The target was a MliC family protein from Morganellaceae: MKVAFPDAKTAVMVYSDEIIVLKEAVAASGARYVGENFQLWSNGKNELNLASISEDDAVKGKVAEDKGRTCKLVK

The starting antibody Fv, numbered sequentially along each chain, was: VH: EVQLQQSGAELVRPGALVKLSCKASGFDFTIYSMHWVKQRPEQGLELIGWILPYNGITIYDPKFQDKASITADTSSNTAYLQLSSLTSEDTAVYYCARRNTSQLKYWGQGTTLTVSS VL: DIKMTQSPSSMSASLGESVTITCKASRDIDYFLSWYQQKPWKSPKTLIYYAKKLADGVPSRFSGSGSGQDYSLTISSLESDDTATYYCLQFRSYPRTFGSGTKLELK

Structure prediction before any mutation:
């Protein structure tokens, strides 16, 4: 998985040959991004949590029920 | 409510060029890939290609590389399919469809293109 | 390119029966497969995505199964409204490819 942050409000992820654009979403802390069926959540410490989210939950501004997986940036 | 509204039927002559449209509403047009699908009678569904309006990246099935041009206008939330050098083989219904991870979740109503001399 | 071999090409069945439609990929597609229903003169509708997940608003009598190269759509308790053509689509790699379709008619 490759992720880029072209600006503060946008994440772009390549997942299984798909280009996924995620937009900033409401979060109590860190930076949360939602796009298609994905939620990315960053705490600013070179770690990202990737979780699945239903489109209904994404549209309603809900946090994903899936706890997801935490990933670290690798150089 | 997600809607994809396609342009009306076209009747054109061989060798001409046509531009079909797909106007989107009810979602953020910039972040979803818009796909175009061709359906000839008794030939099933064929993916033509797609565009990601966020950055304009387009991908084509090799069969359509020299036939189709896909564009998007983010100010009008409209995707376009341009078909050139039309022949009778281009007579088909053309659909736009929005991807949502591993599915073409929302489909337009289809545009019938008839190429007749 | 990943070739999708869909079978049968057509079938007839009676109300209340169960039918199974299959798609075989030329390579492992790791559940990246969706199923579509298309009724005459209408646009396709998603039934199943990720091989097994039911799309929003689709009745549970539709189910997907399979793994690797071999996938199936099962329709139980057939209703007359199920008369349609069914397609699979792989999302594993480019170009994305459809199966050739299965035309289902109710007797």
């Amino acid at each position: 998985m490759k992720v880029a942050f072209p600006d503060a409000k946008t994440a772009v992820m390549v997942y299984s040959d798909e280009i996924i654009v995620l937009k900033e979403a409401v979060a109590a802390s860190g930076a949360r991004y939602v796009g298609e069926n994905f939620q990315l959540w960053s705490n600013g410490k070179n770690e990202l949590n990737l979780a699945s989210i239903s489109e209904d939950d994404a549209v309603k501004g809900k946090v994903a029920e899936d706890k997801g997986r935490t990933c670290k940036l690798v150089k | 409510e997600v809607q994809l509204q396609q342009s009306g039927a076209e009747l054109v002559r061989p060798g001409a060029l046509v531009k079909l449209s797909c106007k989107a509403s009810g979602f953020d047009f910039t972040i979803y890939s818009m796909h175009w699908v061709k359906q000839r009678p008794e030939q099933g569904l064929e993916l033509i290609g797609w565009i990601l309006p966020y950055n304009g990246i387009t991908i084509y099935d090799p069969k359509f590389q020299d036939k189709a041009s896909i564009t998007a206008d983010t100010s009008s939330n409209t995707a376009y399919l341009q078909l050139s050098s039309l022949t009778s083989e281009d007579t088909a219904v053309y659909y736009c469809a929005r991807r949502n991870t591993s599915q073409l979740k929302y489909w337009g109503q289809g545009t019938t293109l008839t190429v007749s001399s | 390119d990943i070739k999708m071999t869909q079978s049968p090409s057509s079938m007839s069945a009676s109300l209340g029966e169960s039918v199974t439609i299959t798609c075989k990929a030329s390579r492992d597609i790791d559940y990246f497969l969706s199923w579509y229903q298309q009724k005459p003169w209408k646009s396709p509708k998603t039934l199943i995505y990720y091989a097994k997940k039911l799309a929003d608003g689709v009745p549970s009598r539709f189910s997907g199964s399979g793994s690797g190269q071999d996938y199936s759509l099962t329709i139980s308790s057939l209703e007359s409204d199920d008369t349609a053509t069914y397609y699979c689509l792989q999302f594993r790699s480019y170009p994305r490819t459809f199966g050739s379709g299965t035309k289902l008619e109710l007797k």

All structures and binding outcomes described here were computed, not measured.

The first step, VL Y31D, replaced a CDR-L1 tyrosine that had no stable contact with the target. The ranking hardly moved, and the starting design remained the running best. The aspartate made no stable contact either, which probably explains the indifference, although VL Arg96 gained a hydrogen bond to the backbone of target Ser16.

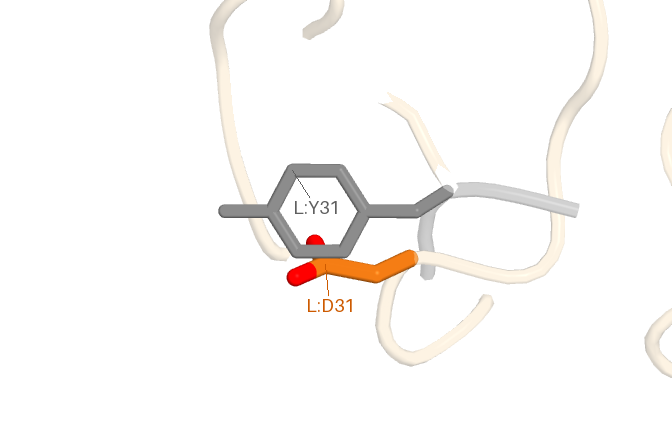
VL Y31D is shown with the old side chain gray and the new one orange; target residues, otherwise blue, are too distant to appear. In every panel, a dashed line is a polar contact in that particular model; the text counts only contacts that most of the models share.

VL Y94T removed a CDR-L3 ring that rested against target Asp17. The design ranked about the same and was not kept. Threonine lost the contact, suggesting that this packing contributed little.

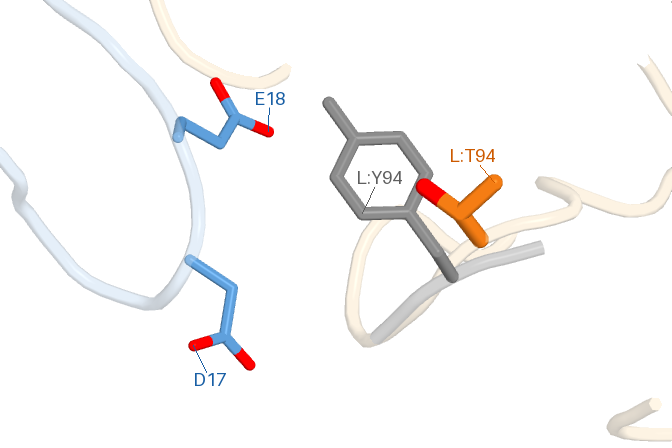
VL Y94T is shown with target Asp17 and Glu18.

Step 3 combined VH Y54F, N100L and S102G with VL F32Q. VH Tyr54 had packed against target Thr10, Val12 and Val21, while VH Asn100 touched target Glu36 and hydrogen-bonded to Asn37. VH Ser102 had no stable contact, and VL Phe32 lay against target Ser16. The combination ranked better and became the running best. VH Phe54 kept the same partners, so the hydroxyl seemed dispensable, and VH Leu100 packed against target Glu36, Asn37 and Glu55. VH Gly102 and VL Gln32 only grazed the target. The leucine's broader packing may have helped, but no mutation was tested alone.

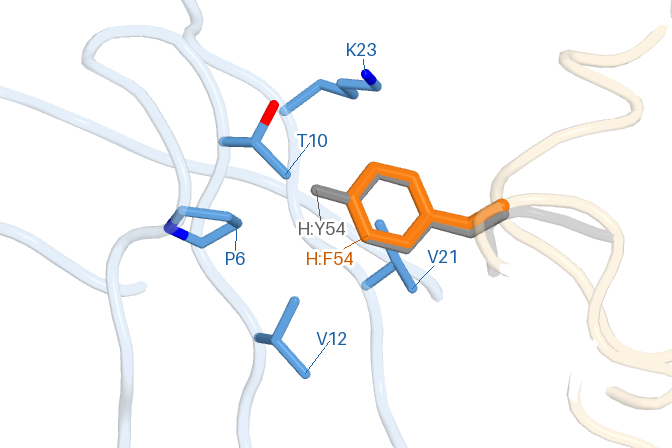
VH Y54F is shown with target Thr10, Val12 and Val21.

Next came VH D28G, VH Y32N and VL Y94W. VH Tyr32 had packed against target Glu36, whereas VH Asp28 and VL Tyr94 only brushed target Lys23 and Asp17, respectively. This design ranked worse. It could not be placed reliably on the target, so lost aromatic packing was only a possible cause.

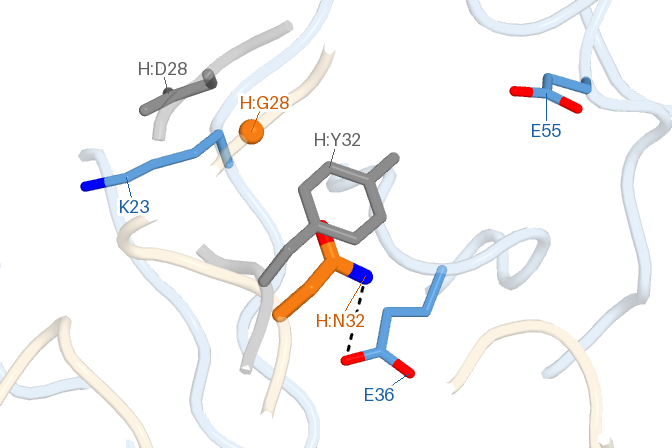
VH Y32N and D28G are shown with target Lys23, Glu36 and Glu55.

VL Y94R, alone, replaced the tyrosine that brushed target Asp17. The ranking was essentially unchanged, and the running best stood. Arginine formed a salt bridge and a backbone hydrogen bond with that aspartate, gains perhaps offset by the cost of desolvating the charges.

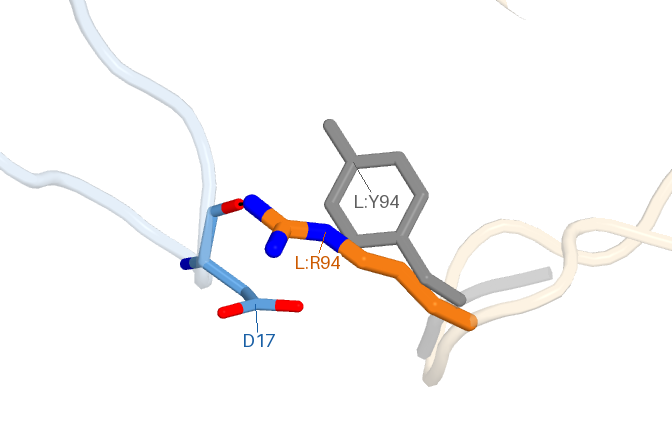
VL Y94R is shown with target Asp17.

Step 6 joined VL Y94R to VH S33E and I57L. VH Ser33 had no stable contact, while VH Ile57 and VL Tyr94 lightly touched target Ile19 and Asp17, respectively. The result ranked better, and all three mutations were carried forward. Contacts at these sites scarcely changed and did not explain the gain, though VH Tyr106 now packed against target Glu55.

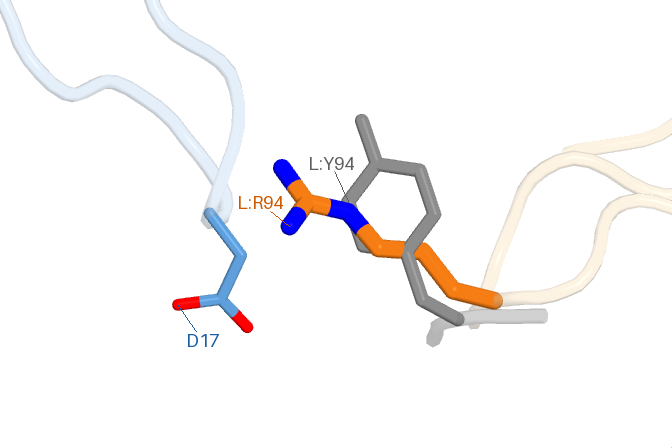
VL Y94R appears beside target Asp17.

VH R98N replaced a CDR-H3 arginine that formed a salt bridge with target Glu55. The design ranked far worse. Asparagine made no stable contact, and VL Asp56 now lay near the same glutamate. This acidic site apparently needed its positive partner.

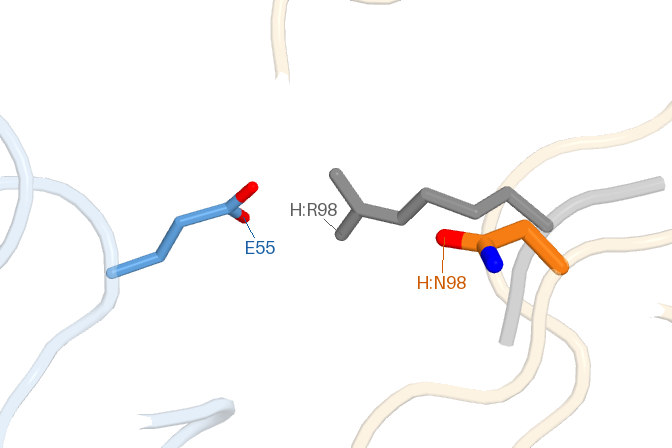
VH R98N is shown with target Glu55.

VL R96T changed a CDR-L3 arginine that only grazed target Glu18 in the running best. It ranked worse. Threonine had no stable contact; since so little direct contact was lost, the arginine's charge may have mattered near target Asp17 and Glu18.

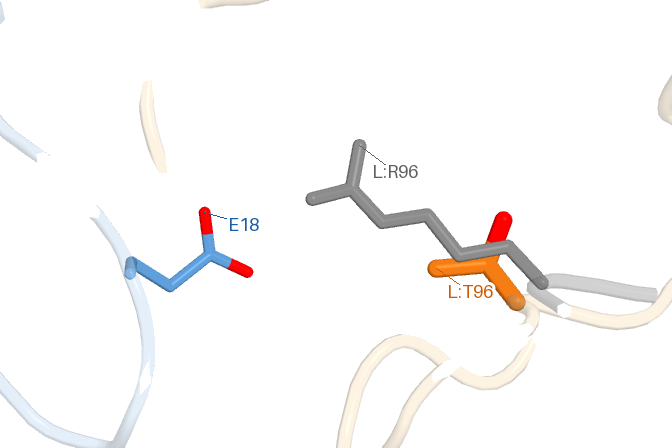
VL R96T is shown with target Glu18.

In step 9, VL F91I replaced a CDR-L3 phenylalanine in marginal contact with target Glu18. This ranked better and became the running best. Isoleucine packed against the glutamate, VH Glu33 gained a hydrogen bond to the backbone of target Ile19, and VH Thr101 gained packing and a hydrogen bond with target Asn37. The smaller, branched side chain probably let neighboring loops settle closer.

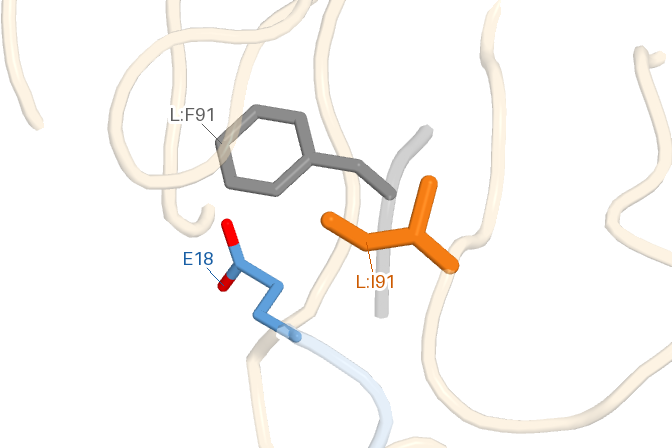
VL F91I is shown with target Glu18.

VH T101S was then tried with VL A55Q and R92G. VH Thr101 had hydrogen-bonded to target Glu36 and Asn37 and packed against Asn37 and Phe38. VL Arg92 had hydrogen-bonded to target Ser16, and VL Ala55 had no stable contact. The variant ranked about level and was set aside. Serine preserved most of threonine's interactions, and new packing of VL Gln32 against target Ser16 may have helped offset the lost bond there and losses at target Val21 and Lys23.

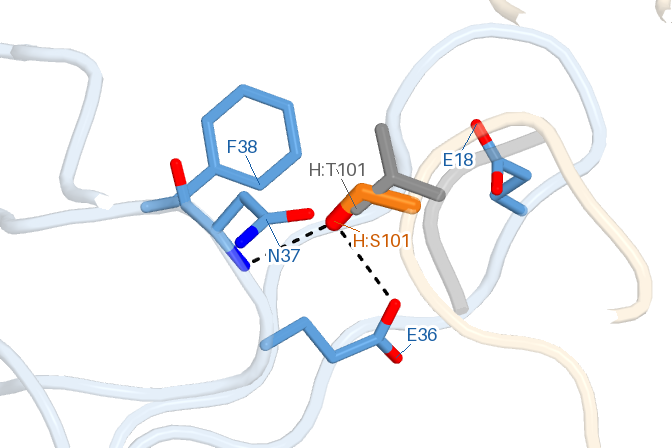
VH T101S is shown with target Glu36, Asn37 and Phe38.

Step 11 made VH W50Y, VH T101W and VL I91V. The old residues had, respectively, brushed target Asp17, engaged Glu36 through Phe38, and packed against Glu18. The design ranked worse. VH Trp101 spread across target Tyr15, Ser16, Glu18, Ile20 and Phe38 but kept only its backbone hydrogen bond. VL Val91 hardly reached target Glu18, and VH Tyr50 had no stable contact. Added bulk apparently did not compensate for the lost polar bonds and close fit.

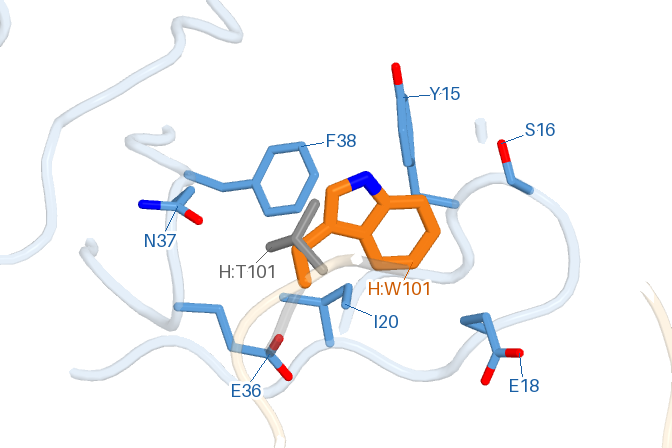
VH T101W is shown with target Tyr15, Ser16, Glu18, Ile20, Glu36 and Phe38.

The next step combined VH D28K and I31V with VL Y50P and R96P. VH Asp28 had formed a salt bridge with target Lys23, and VH Ile31 packed against target Val21 and Lys23. VL Tyr50 had engaged target Tyr15 and Glu18, while VL Arg96 now paired with target Asp17. The variant ranked far worse. No reliable binding arrangement emerged; charge reversal beside the lysine and loop distortion by the prolines were both plausible causes.

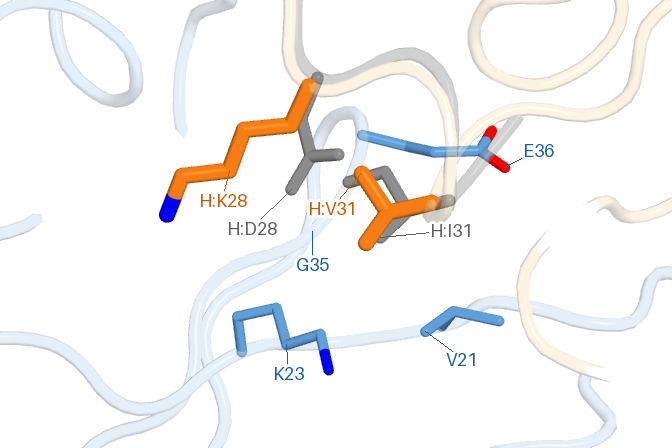
VH I31V and D28K are shown with target Val21 and Lys23.

Step 13 introduced VH T30I, R99K and K105D with VL Y50S. VH Thr30 had hydrogen-bonded to target Lys23, and VH Arg99 had formed salt bridges with target Glu18 and Glu36 while bonding to the Ile19 backbone. VH Lys105 had paired with target Glu55, and VL Tyr50 contacted target Tyr15 and Glu18. The ranking was far worse. VH Ile30 still touched the lysine, and VH Lys99 kept the salt bridges but lost the backbone bond. VL Ser50 lost contact, while VH Asp105 put negative charge beside target Glu55. Repulsion and lost bonds probably acted together.

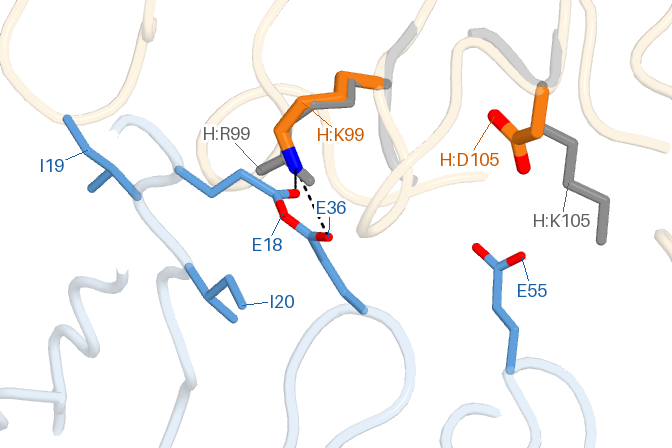
VH R99K and K105D are shown with target Glu18, Ile19, Glu36 and Glu55.

VH L57R, VL I91R and VL R94T followed. The old residues had, respectively, grazed target Ile19, packed against Glu18 and formed a salt bridge with Asp17. Together the mutations ranked far worse. VH Arg57 packed against target Ile19 and VL Arg91 paired with target Glu18, but VL Thr94 lost contact. Some interactions gained in step 9 also vanished, suggesting that a long side chain fitted poorly at VL 91 despite its complementary charge.

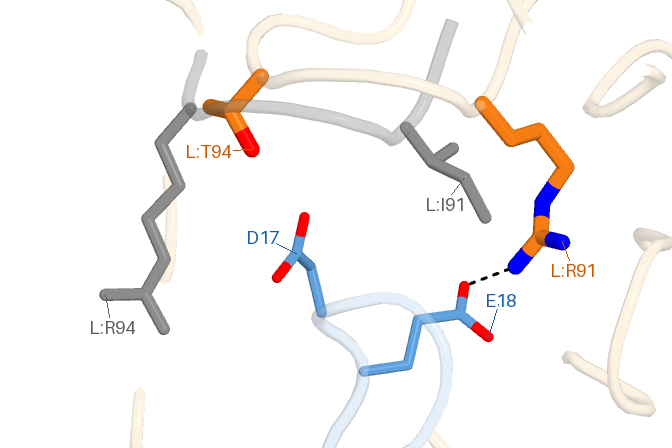
VL I91R and R94T are shown with target Asp17 and Glu18.

Step 15 combined VH D28N and Y32H with VL I91L and R96N. VH Asp28 and VL Arg96 had formed salt bridges with target Lys23 and Asp17, while VH Tyr32 and VL Ile91 packed against target Glu36 and Glu18. This design ranked far worse. Its position on the target was too uncertain to assign contacts, although removing both charge pairs may have contributed.

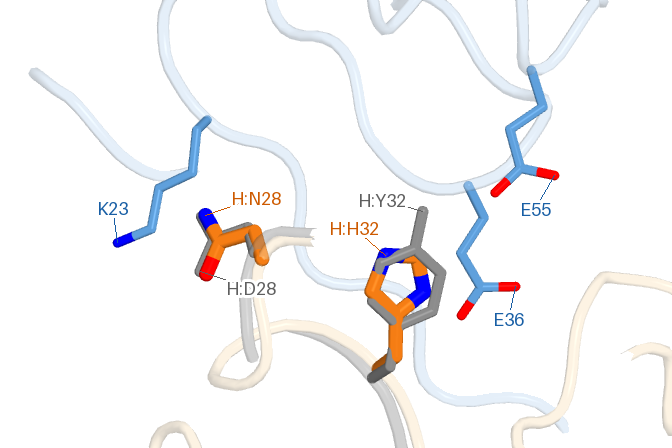
VH D28N and Y32H are shown with target Lys23, Glu36 and Glu55.

VL Y50W changed only the CDR-L2 tyrosine that packed against target Tyr15 and Glu18 and hydrogen-bonded to the latter. It ranked worse. Tryptophan retained just the contact with target Tyr15, suggesting that the phenol suited this site by serving both an aromatic neighbor and a carboxylate.

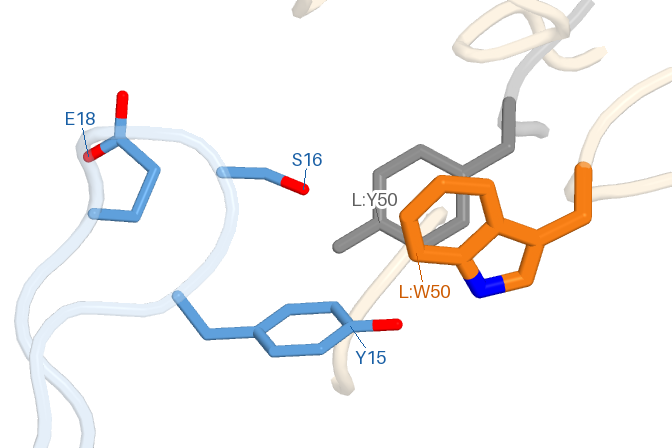
VL Y50W is shown with target Tyr15, Ser16 and Glu18.

In step 17, VH G102L accompanied VL Q32L and R92P. The VH Gly102 backbone had hydrogen-bonded to target Glu18, and both VL residues to target Ser16. The result ranked far worse. VH Leu102 kept its backbone bond and added packing, but VL Leu32 merely rested against target Ser16 and VL Pro92 grazed target Asp17. Losing both bonds to the serine, crowding CDR-H3 or constraining CDR-L3 could each have contributed.

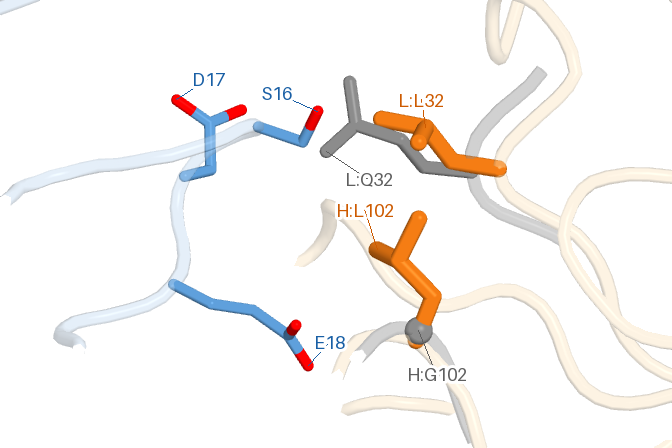
VH G102L and VL Q32L are shown with target Ser16, Asp17 and Glu18.

Step 18 combined VH Y106F with VL Y50W and R92K. The old side chains had hydrogen-bonded to target Glu55, Glu18 and Ser16, respectively. The design ranked far worse. All three bonds disappeared, although VL Lys92 gained a salt bridge with target Asp17. Since VL Y50W alone had cost less, the other mutations probably added to the penalty.

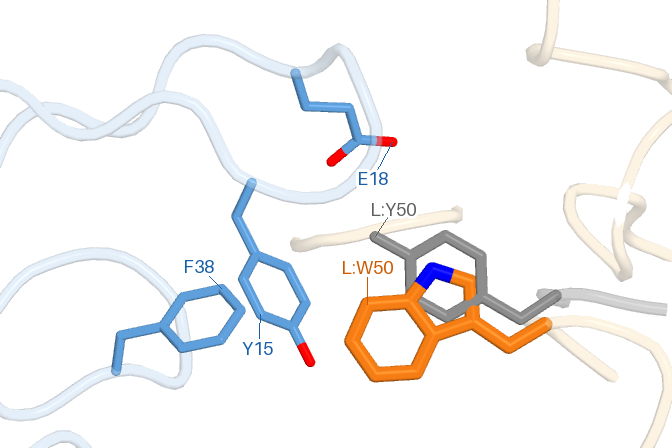
VL Y50W is shown with target Tyr15, Glu18 and Phe38.

The overall best was the design from step 9, carrying VH S33E, Y54F, I57L, N100L and S102G with VL F32Q, F91I and Y94R. It ranked far better than the start, and its interface was predicted with moderate confidence. Its sequence was: VH: EVQLQQSGAELVRPGALVKLSCKASGFDFTIYEMHWVKQRPEQGLELIGWILPFNGLTIYDPKFQDKASITADTSSNTAYLQLSSLTSEDTAVYYCARRLTGQLKYWGQGTTLTVSS VL: DIKMTQSPSSMSASLGESVTITCKASRDIDYQLSWYQQKPWKSPKTLIYYAKKLADGVPSRFSGSGSGQDYSLTISSLESDDTATYYCLQIRSRPRTFGSGTKLELK

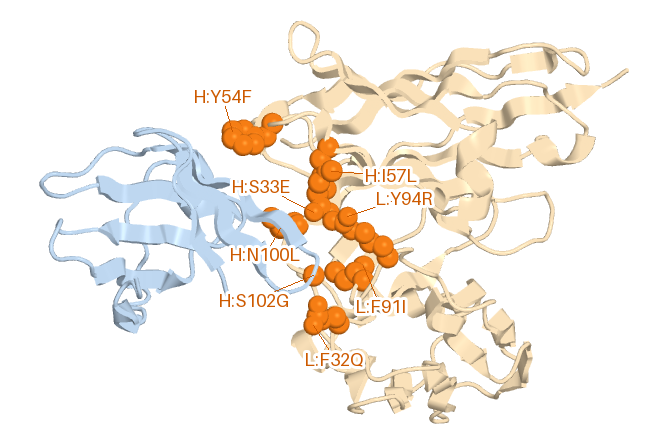
The final complex is shown with the target pale blue, the binder pale orange and the mutated side chains as orange spheres.

Overall, the predictions favored positive side chains facing the target's acidic residues: VH Arg98 and Lys105 at target Glu55, VH Arg99 at target Glu18 and Glu36, and VL Arg96 near target Asp17. Single mutations supported VH Arg98 and VL Arg96 directly, whereas VL Arg94 alone added nothing. Around target Glu18, the predictions preferred isoleucine at VL 91 and a hydrogen-bonding tyrosine at VL 50.

Less directly, they favored hydrophobic VH Ile31, Leu52 and Phe54 around target Val21, leucine at VH 100, a small hydroxyl side chain at VH 101, glycine at VH 102 and a polar partner for target Ser16. They argued against removing positive charge or adding negative charge near target Glu55, enlarging VH 101, VH 102 or VL 91, placing prolines in contacting loops, and giving up tyrosine hydroxyls that reached target carboxylates, although several of these changes were tested only in combination.